# Reading a minibinder interface, one mutant at a time

The starting design is a 78-residue minibinder that lays its second helix against a protein from Micromonosporaceae, "Transcriptional regulatory protein, C terminal". The target sequence may be a single domain of that protein.

Target: MTVAIPSQRTAPEVWIDVAARQVIRGGREVPLTRLEFDLLVFLARHPRRVFTRDHLLRSVWGYAIAGPRSVDVHIRRLRGKLVTPVVRTIYGVGYRLEDEAPITVVAD

Starting design: MLREVLRTLEIYRRRVERYADNDELEELAGDFENLIYNTRVDIEWRPARAAELERENRRVFRRFVRRFARLLRKYRAQ

Predicted structure:
């Protein structure tokens, strides 16, 4: 049985299953690369916190050789794949989880 | 209005993209894309804060335009 979603600003909820490394939007899996998934999880676990590109590189890319622009590219890819607005740019600083993002993280 | 700002941002993004053949201009094109994205989200999700958000977005836009003008002068002088 399908429950009708309210008509305005309706966006499907995004479910993140950390153990399964799976993202589901509107009941369908959204295939993400390893880095896209790790980036999304990192931001979702720290709502309301703003992270610089350098901080994201260290926390998500780790020892991989990458420049700050790689963060911008992966944010763009995430935004295109999720459609639901979950990541916000803070100009001159970096990125954070969108306010009131319809996102649920399942750690088990 | 945020919608009028959005139209202006798209015009500038397209102009910057035509010159995005070096790292500084490509970075600026990305900055415009980020501003466009945030503006669209603000229109859809935050209409009650429109005046505050419009003022912030216009300030950021003017900064990006000045940067574009500076980079174009530098690029063309080469």
């Amino acid at each position: 049985m399908t429950v009708a979603i309210p008509s305005q600003r309706t966006a499907p909820e995004v479910w993140i299953d950390v153990a399964a490394r799976q993202v589901i939007r509107g009941g369908r899996e959204v295939p993400l690369t390893r880095l896209e998934f790790d980036l999304l999880v990192f931001l979702a676990r720290h709502p309301r916190r703003v992270f610089t590109r350098d901080h994201l590189l260290r926390s998500v890319w780790g020892y991989a050789i990458a420049g700050p622009r790689s963060v911008d590219v992966h944010i763009r890819r995430l935004r295109g794949k999720l459609v639901t607005p979950v990541v916000r740019t803070i100009y001159g600083v970096g990125y954070r989880l969108e306010d009131e993002a319809p996102i649920t993280v399942v750690a088990d | 209005m945020l919608r009028e700002v959005l139209r202006t941002l798209e015009i500038y993004r397209r102009r910057v993209e035509r010159y995005a053949d070096n790292d500084e201009l490509e970075e600026l094109a990305g900055d415009f894309e980020n501003l466009i994205y945030n503006t669209r989200v603000d229109i859809e999700w935050r209409p009650a804060r429109a005046a505050e958000l419009e003022r912030e977005n216009r300030r950021v836009f003017r900064r990006f335009v000045r940067r574009f003008a500076r980079l174009l002068r530098k690029y063309r002088a080469q």

At one end of helix 2, binder D23 and E26 form salt bridges with target R69. Midway along, binder N34 and N38 hydrogen-bond to the target around strand residue T89, while binder L35 and, from helix 3, V60 lean on target Y91. At the far end, binder V41 and W45 meet target P85.

All structures and changes in binding here come from computation, not experiment. Each mutant is built from and compared with the reference, the best design so far.

## 1. L35→H

Q: Binder L35 rests against target Y91. What does L35→H do?

A: The mutant is predicted to bind far worse, and it has no reliable pose. A polar, rigid imidazole may fit poorly beside the tyrosine ring.

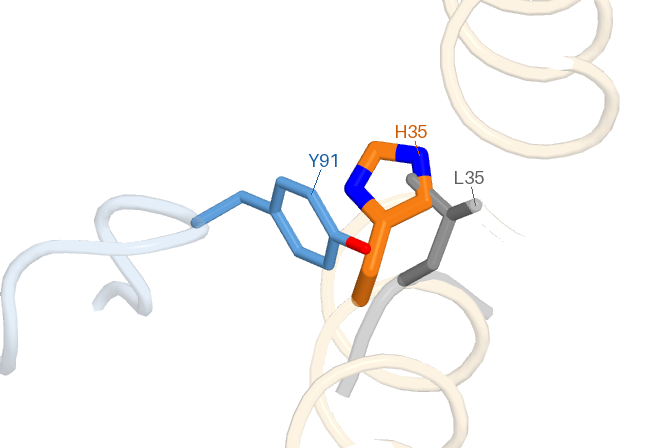
L35→H beside target Y91, with the old side chain gray, the new one orange and target residues blue. Throughout, dashed lines are the polar contacts of just the one model drawn; the text goes by what most predictions agree on, which may be fewer bonds.

## 2. Y37→D, R46→Y, V60→M

Q: Binder Y37 lies against target R79, loop residue R46 pairs with target E98 near target R88, and V60 touches target Y91. How do Y37→D, R46→Y and V60→M fare together?

A: They are inferior by the score. The new contacts are uncertain; lost aromatic packing or a lost salt bridge could contribute, but neither is tested alone.

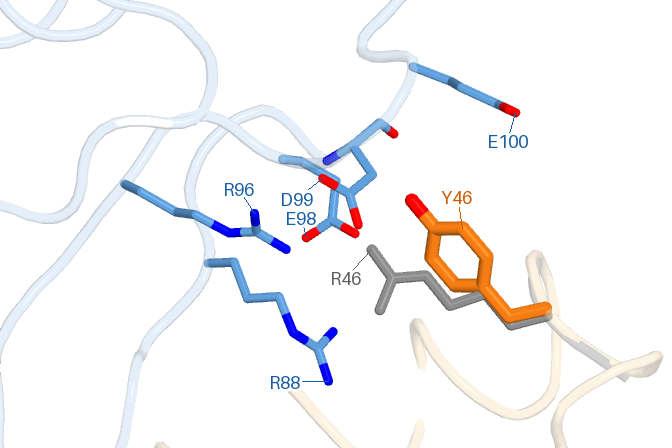
R46→Y, laid onto the reference's pose, with target R88, R96, E98, D99 and E100.

## 3. E26→R, E44→R

Q: Binder E26 pairs with target R69, while E44 has no lasting partner on the target. What if E26→R and E44→R reverse both charges?

A: Predicted binding is about the same, so the reference stays. Neither arginine holds a steady contact, which suggests that the salt bridge adds little, as is common for charge pairs exposed to water.

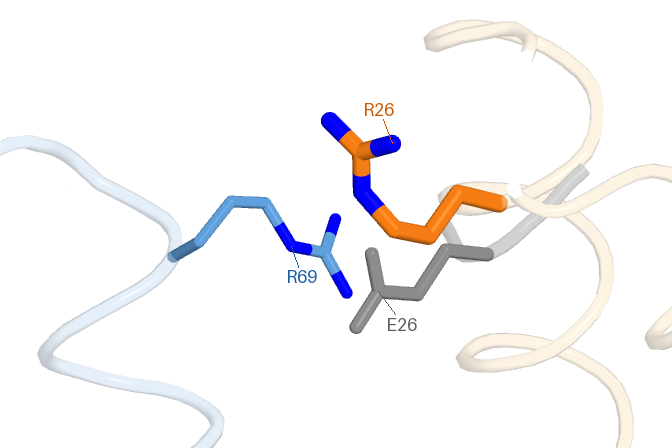
E26→R with target R69.

## 4. Y37→Q, N38→R

Q: Binder Y37 contacts target R79. Binder N38 nestles against target R88 and Y91, hydrogen-bonding to Y91 and the T89 backbone. What follows from Y37→Q and N38→R?

A: Binding is predicted to be far worse, with no trustworthy placement. A long cation near target R88 probably cannot stand in for a compact amide, though losing the aromatic ring may also matter.

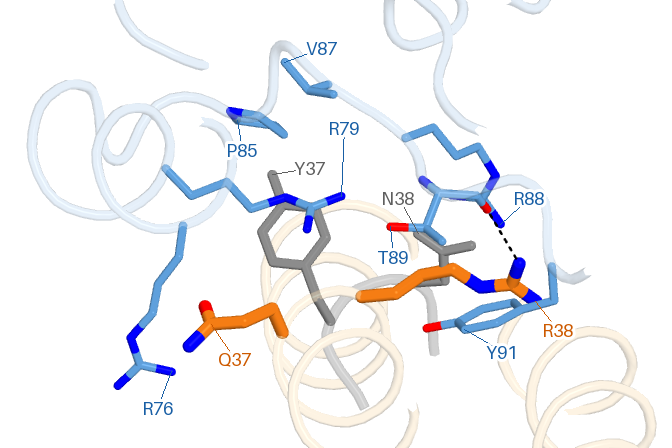
N38→R and Y37→Q among target residues including R79, R88, T89 and Y91.

## 5. E33→Y, V41→R

Q: Binder E33 forms a salt bridge with target R76, and V41 sits against target P85. How do E33→Y and V41→R compare?

A: The pair is far inferior by the score, and its pose is unresolved. Removing an acid and adding a base plausibly suits this arginine-rich surface badly, particularly where valine meets a nonpolar proline.

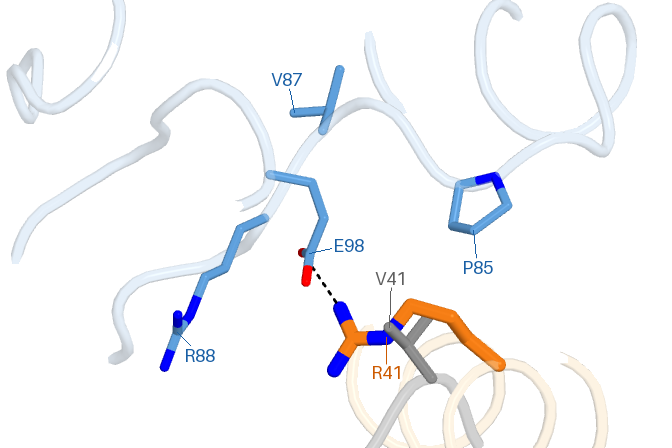
V41→R with target P85, V87, R88 and E98.

## 6. N34→W, Y37→D, E44→D

Q: Binder N34 hydrogen-bonds to target R79, T89 and Y95; binder Y37 also touches R79, and E44 has no steady contact. What comes of N34→W, Y37→D and E44→D?

A: This mutant is predicted to bind far worse and cannot be placed with confidence. Bulky tryptophan seems unlikely to reproduce the asparagine's hydrogen bonds, although the other substitutions may share the cost.

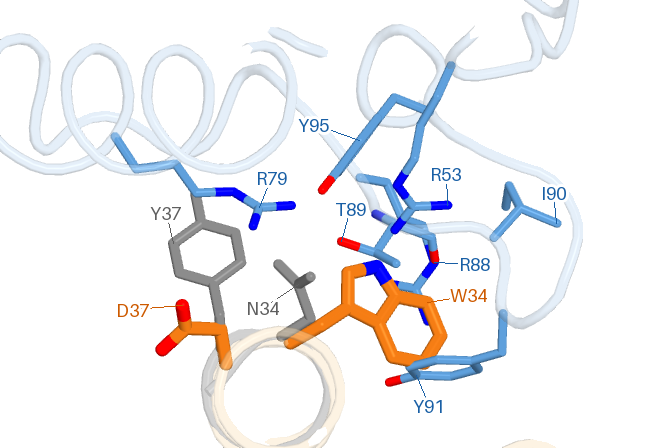
N34→W and Y37→D, laid onto the reference's pose, near target R79, T89, Y91 and Y95.

## 7. L35→F, E44→D

Q: L35→F puts an aromatic ring where leucine meets target Y91, and E44→D shortens an acid with no firm target contact. What is the result?

A: By the score, it is inferior. No dependable pose shows why, but phenylalanine may be too bulky at position 35. An effect of the aspartate cannot be excluded.

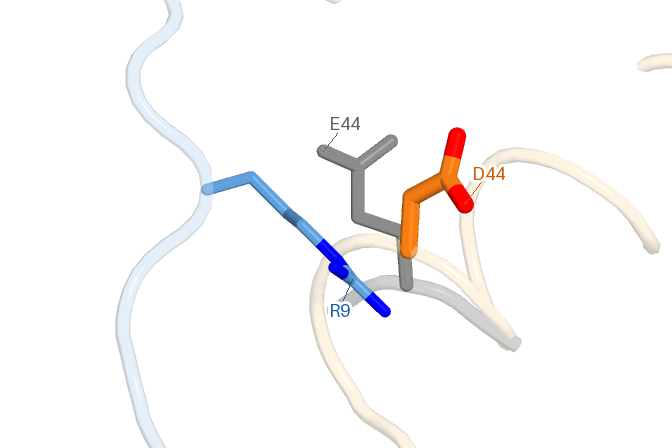
E44→D with target R9.

## 8. E26→R, Y37→R, D42→M

Q: Binder E26 and D42 pair with target R69 and R88 respectively, and Y37 rests on target R79. What happens with E26→R, Y37→R and D42→M?

A: Predicted binding is far worse, and the contacts are undetermined. Since mutant 3 tolerates E26→R, suspicion falls on the lost bridge to target R88 and the positive charge placed near target R79.

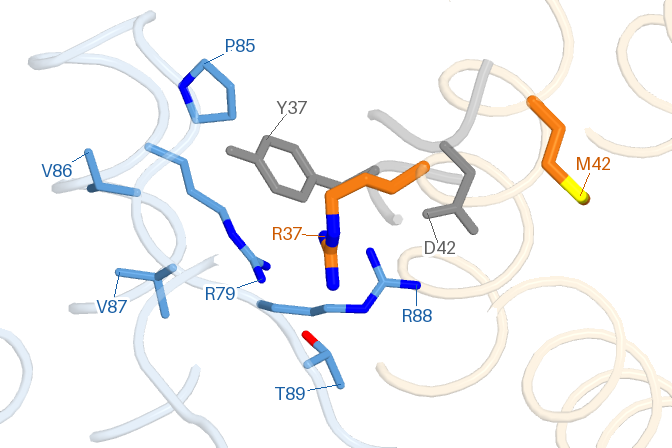
Y37→R and D42→M, laid onto the reference's pose, near target R79, P85, R88 and T89.

## 9. E26→T, E44→M, R46→L

Q: Binder E26 pairs with target R69 and binder R46 with target E98, while E44 lacks a regular partner. What if E26→T, E44→M and R46→L remove these charges?

A: The mutant is far inferior by the score, with no clear pose. Like mutant 2, it gives up the bridge to target E98, a possible cause that neither mutant isolates.

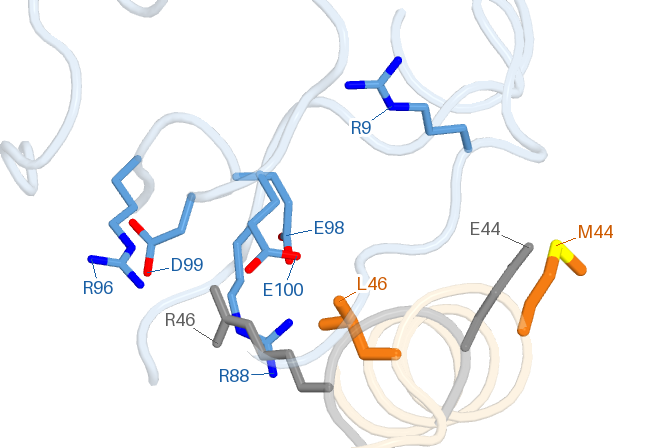
R46→L and E44→M near target R9, R88, E98 and D99.

## 10. W45→Y

Q: At the end of helix 2, binder W45 lies against target loop residues R9, A11 and P85. How does W45→Y fare?

A: It is predicted to bind better and becomes the reference. Tyrosine keeps the packing against target A11 and P85, though not R9 in this model. The smaller ring may settle more easily between the loops, but the contacts alone do not explain the gain.

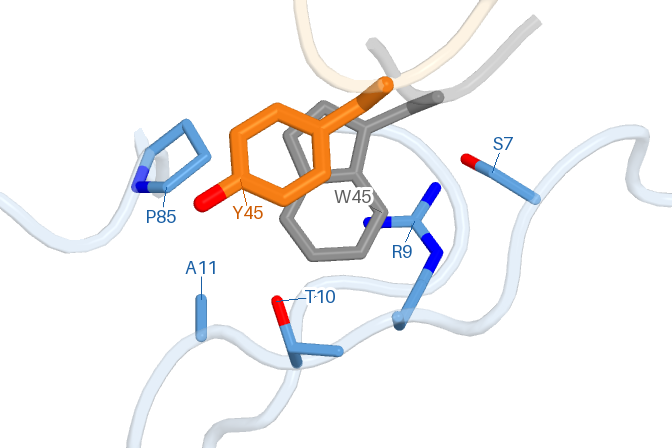
W45→Y with target S7, R9, T10, A11 and P85.

## 11. N34→Y, L35→N

Q: In the reference, now carrying Y45, binder N34 still bonds to target R79, T89 and Y95, and L35 touches target Y91. What do N34→Y and L35→N bring?

A: Together they are far inferior by the score. With no convincing pose, we can only infer that tyrosine crowds the hydrogen-bonding site, that position 35 disfavors a polar group, or both.

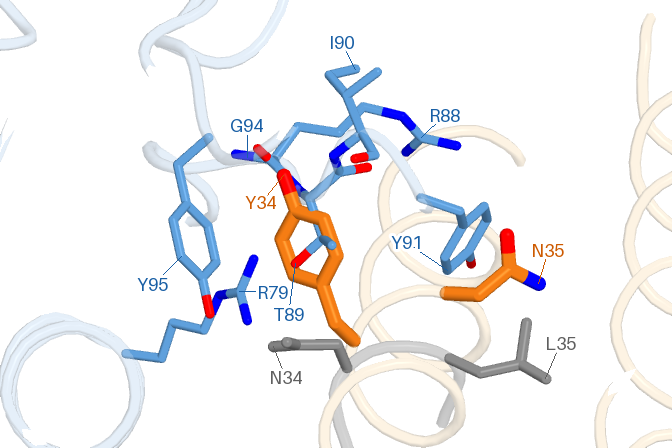
N34→Y and L35→N, laid onto the reference's pose, near target R79, T89, Y91 and Y95.

## 12. N34→I

Q: N34→I exchanges the amide that bonds to target R79, T89 and Y95 for a hydrocarbon of broadly similar size. What does that do?

A: This single substitution is predicted to make binding far worse, and no reliable pose emerges. Isoleucine's side chain cannot donate or accept hydrogen bonds, so the asparagine's polar network appears important, consistent with mutants 6 and 11.

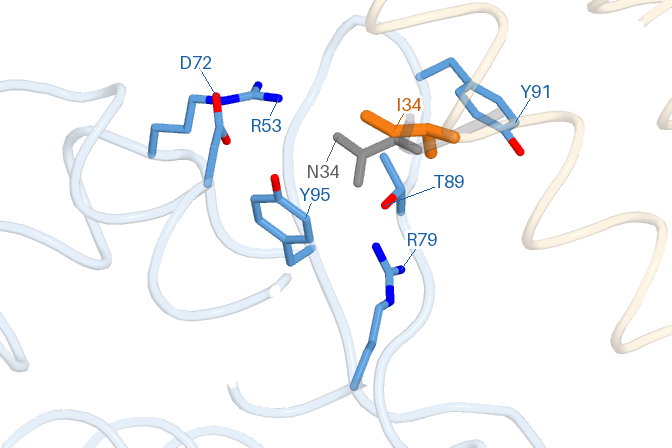
N34→I with target R53, D72, R79, T89, Y91 and Y95.

## 13. P47→Y, V60→M

Q: Binder loop residue P47 grazes target S7, and V60 leans on target Y91. Where do P47→Y and V60→M leave the design?

A: It ends up far inferior by the score, its placement uncertain. Losing proline may loosen the turn between the helices, or methionine may be too long for valine's space.

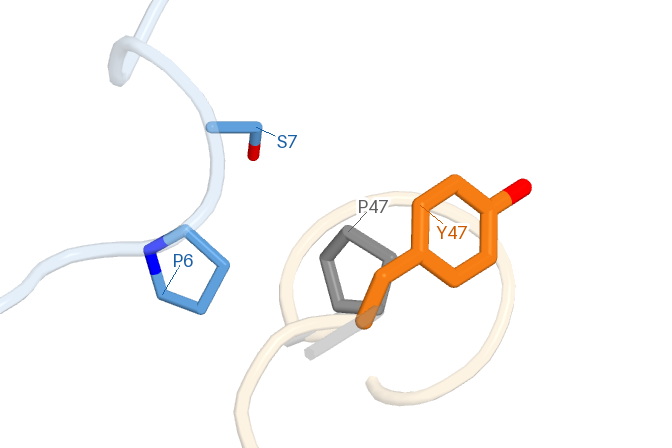
P47→Y, laid onto the reference's pose, with target P6 and S7.

## 14. Y37→K, V60→L

Q: Binder Y37 lies along target R79, and V60 meets target Y91. What is the effect of Y37→K with V60→L?

A: The mutant is predicted to bind far worse, and its contacts cannot be read reliably. Lysine may repel the arginine that tyrosine accommodates, while leucine may alter the fit of helix 3.

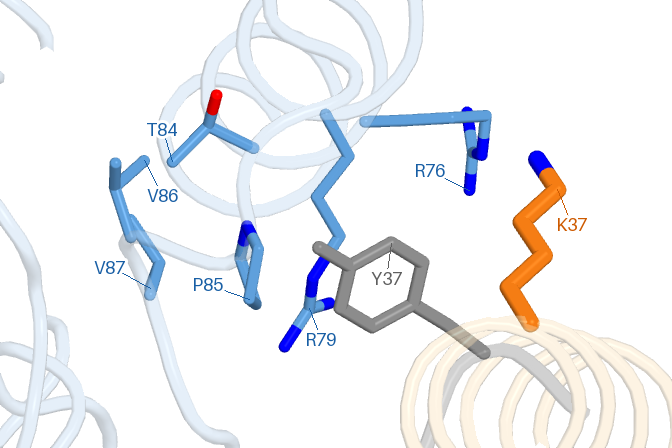
Y37→K with target R76, R79, T84, P85, V86 and V87.

## 15. E27→Q, V41→K

Q: Binder E27 only brushes target R53, while V41 rests on target P85. How do E27→Q and V41→K perform?

A: They are far inferior by the score and yield no settled pose. As in mutant 5, a long cation at position 41 may be a poor match for proline, but both mutants also remove an acid.

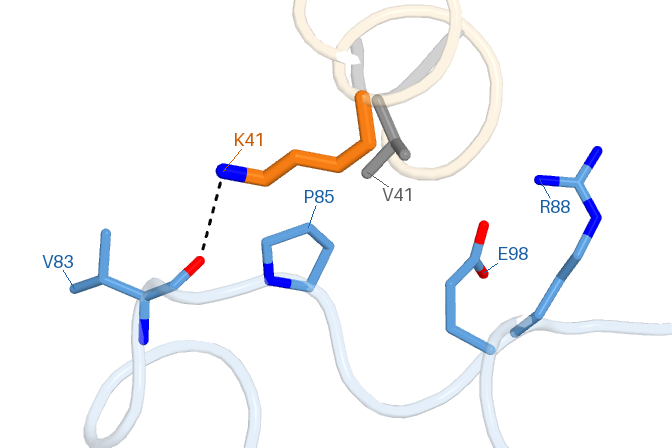
V41→K with target V83, P85, R88 and E98.

## 16. D31→A, F64→L

Q: Binder D31, on helix 2, has a glancing contact with target R53, as F64, on helix 3, does with target Y91. What happens when D31→A and F64→L shrink both?

A: Predicted binding is better, and both substitutions join the reference. Neither new residue contacts the target steadily, but binder E56 now lies against target Y91 and binder N57 hydrogen-bonds to it. Smaller side chains may let helix 3 settle differently, though neither substitution can take the credit alone.

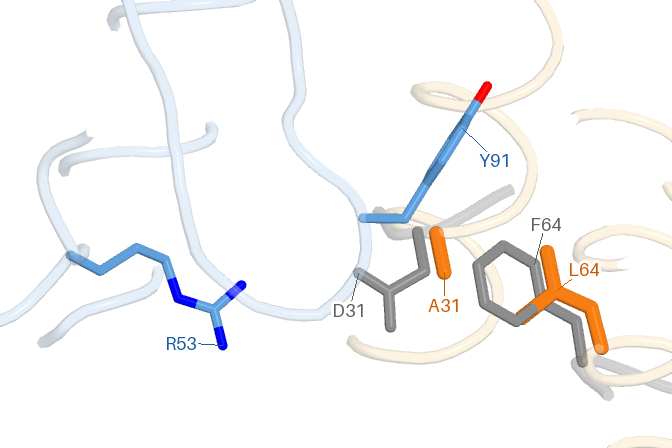
D31→A and F64→L with target R53 and Y91.

## 17. L35→A, N57→H, R63→A

Q: Binder L35 touches target Y91, N57 hydrogen-bonds to it, and R63 has no stable target contact. What do L35→A, N57→H and R63→A do?

A: The mutant is superior by the score and becomes the reference. Binder A35 has no steady contact and H57 just reaches target R88, while A63 and L64 now sit against target Y91. Binder N38 and E56 lose their contacts with that tyrosine. The alanines may make room for its ring on a nonpolar patch of helix 3, which would fit the poor showing of histidine and phenylalanine at 35. The gain belongs to the combination.

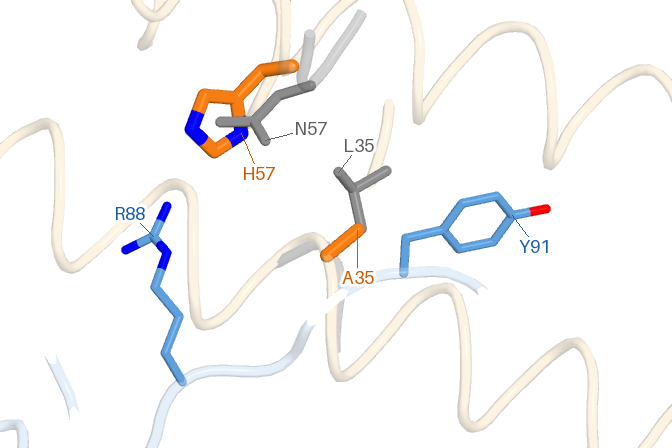
N57→H and L35→A with target R88 and Y91.

## 18. E26→R

Q: Binder E26 still pairs with target R69 in this reference. What does E26→R do by itself?

A: The two are about level by the score, so the reference keeps its glutamate. The new arginine only skims target R69, again suggesting that this bridge is dispensable.

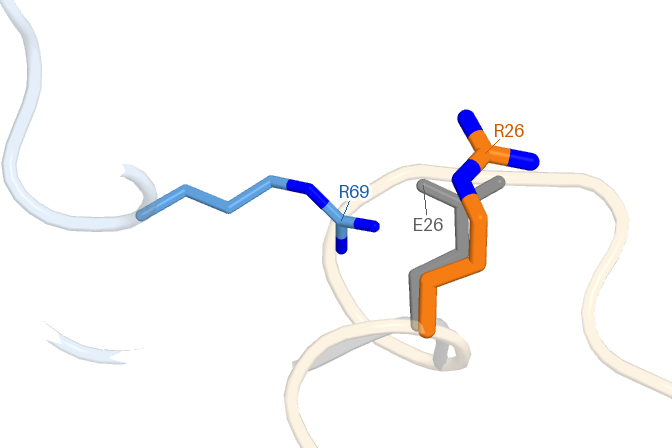
E26→R beside target R69.

## What this target wants from a binder

The best design is mutant 17, which carries D31→A, L35→A, W45→Y, N57→H, R63→A and F64→L. It is predicted to bind far better than the start, and its interface is modelled with confidence.

Final design: MLREVLRTLEIYRRRVERYADNDELEELAGAFENAIYNTRVDIEYRPARAAELEREHRRVFRALVRRFARLLRKYRAQ

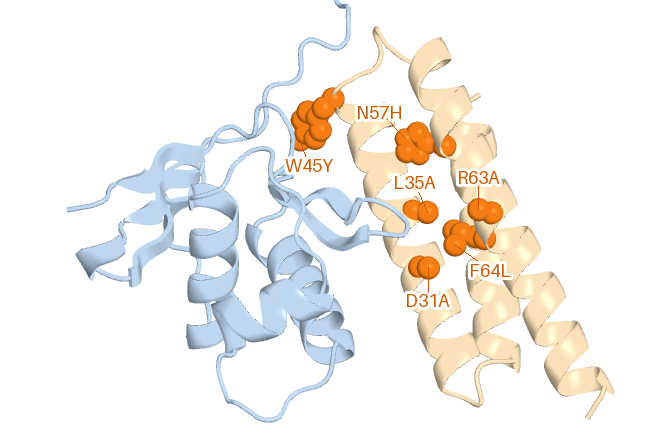
The whole final complex, with the target pale blue, the binder pale orange and side chains that differ from the start as orange spheres.

The predictions favor compact amides at the center of helix 2: N34 to hydrogen-bond with target R79, T89 and Y95, and N38 to reach the target's T89 backbone. The case for N34 is firmer because it is changed alone.

Around them, the favored binder keeps aromatic Y37 against target R79, small nonpolar V41 against target P85, acidic D42 opposite target R88 and basic R46 opposite target E98, although these preferences rest on combined substitutions. At binder position 45, tyrosine is preferred to tryptophan. Target Y91 is best accommodated by nonpolar V60, A63 and L64 on helix 3, with a small residue at binder position 35.

The predictions argue against bulky or nonpolar replacements for N34, rings at 35, and probably positive charges at 37, 38 and 41, near the target's arginines. By contrast, they tolerate either charge at binder position 26, so a salt bridge in a model is not necessarily one that the interface needs.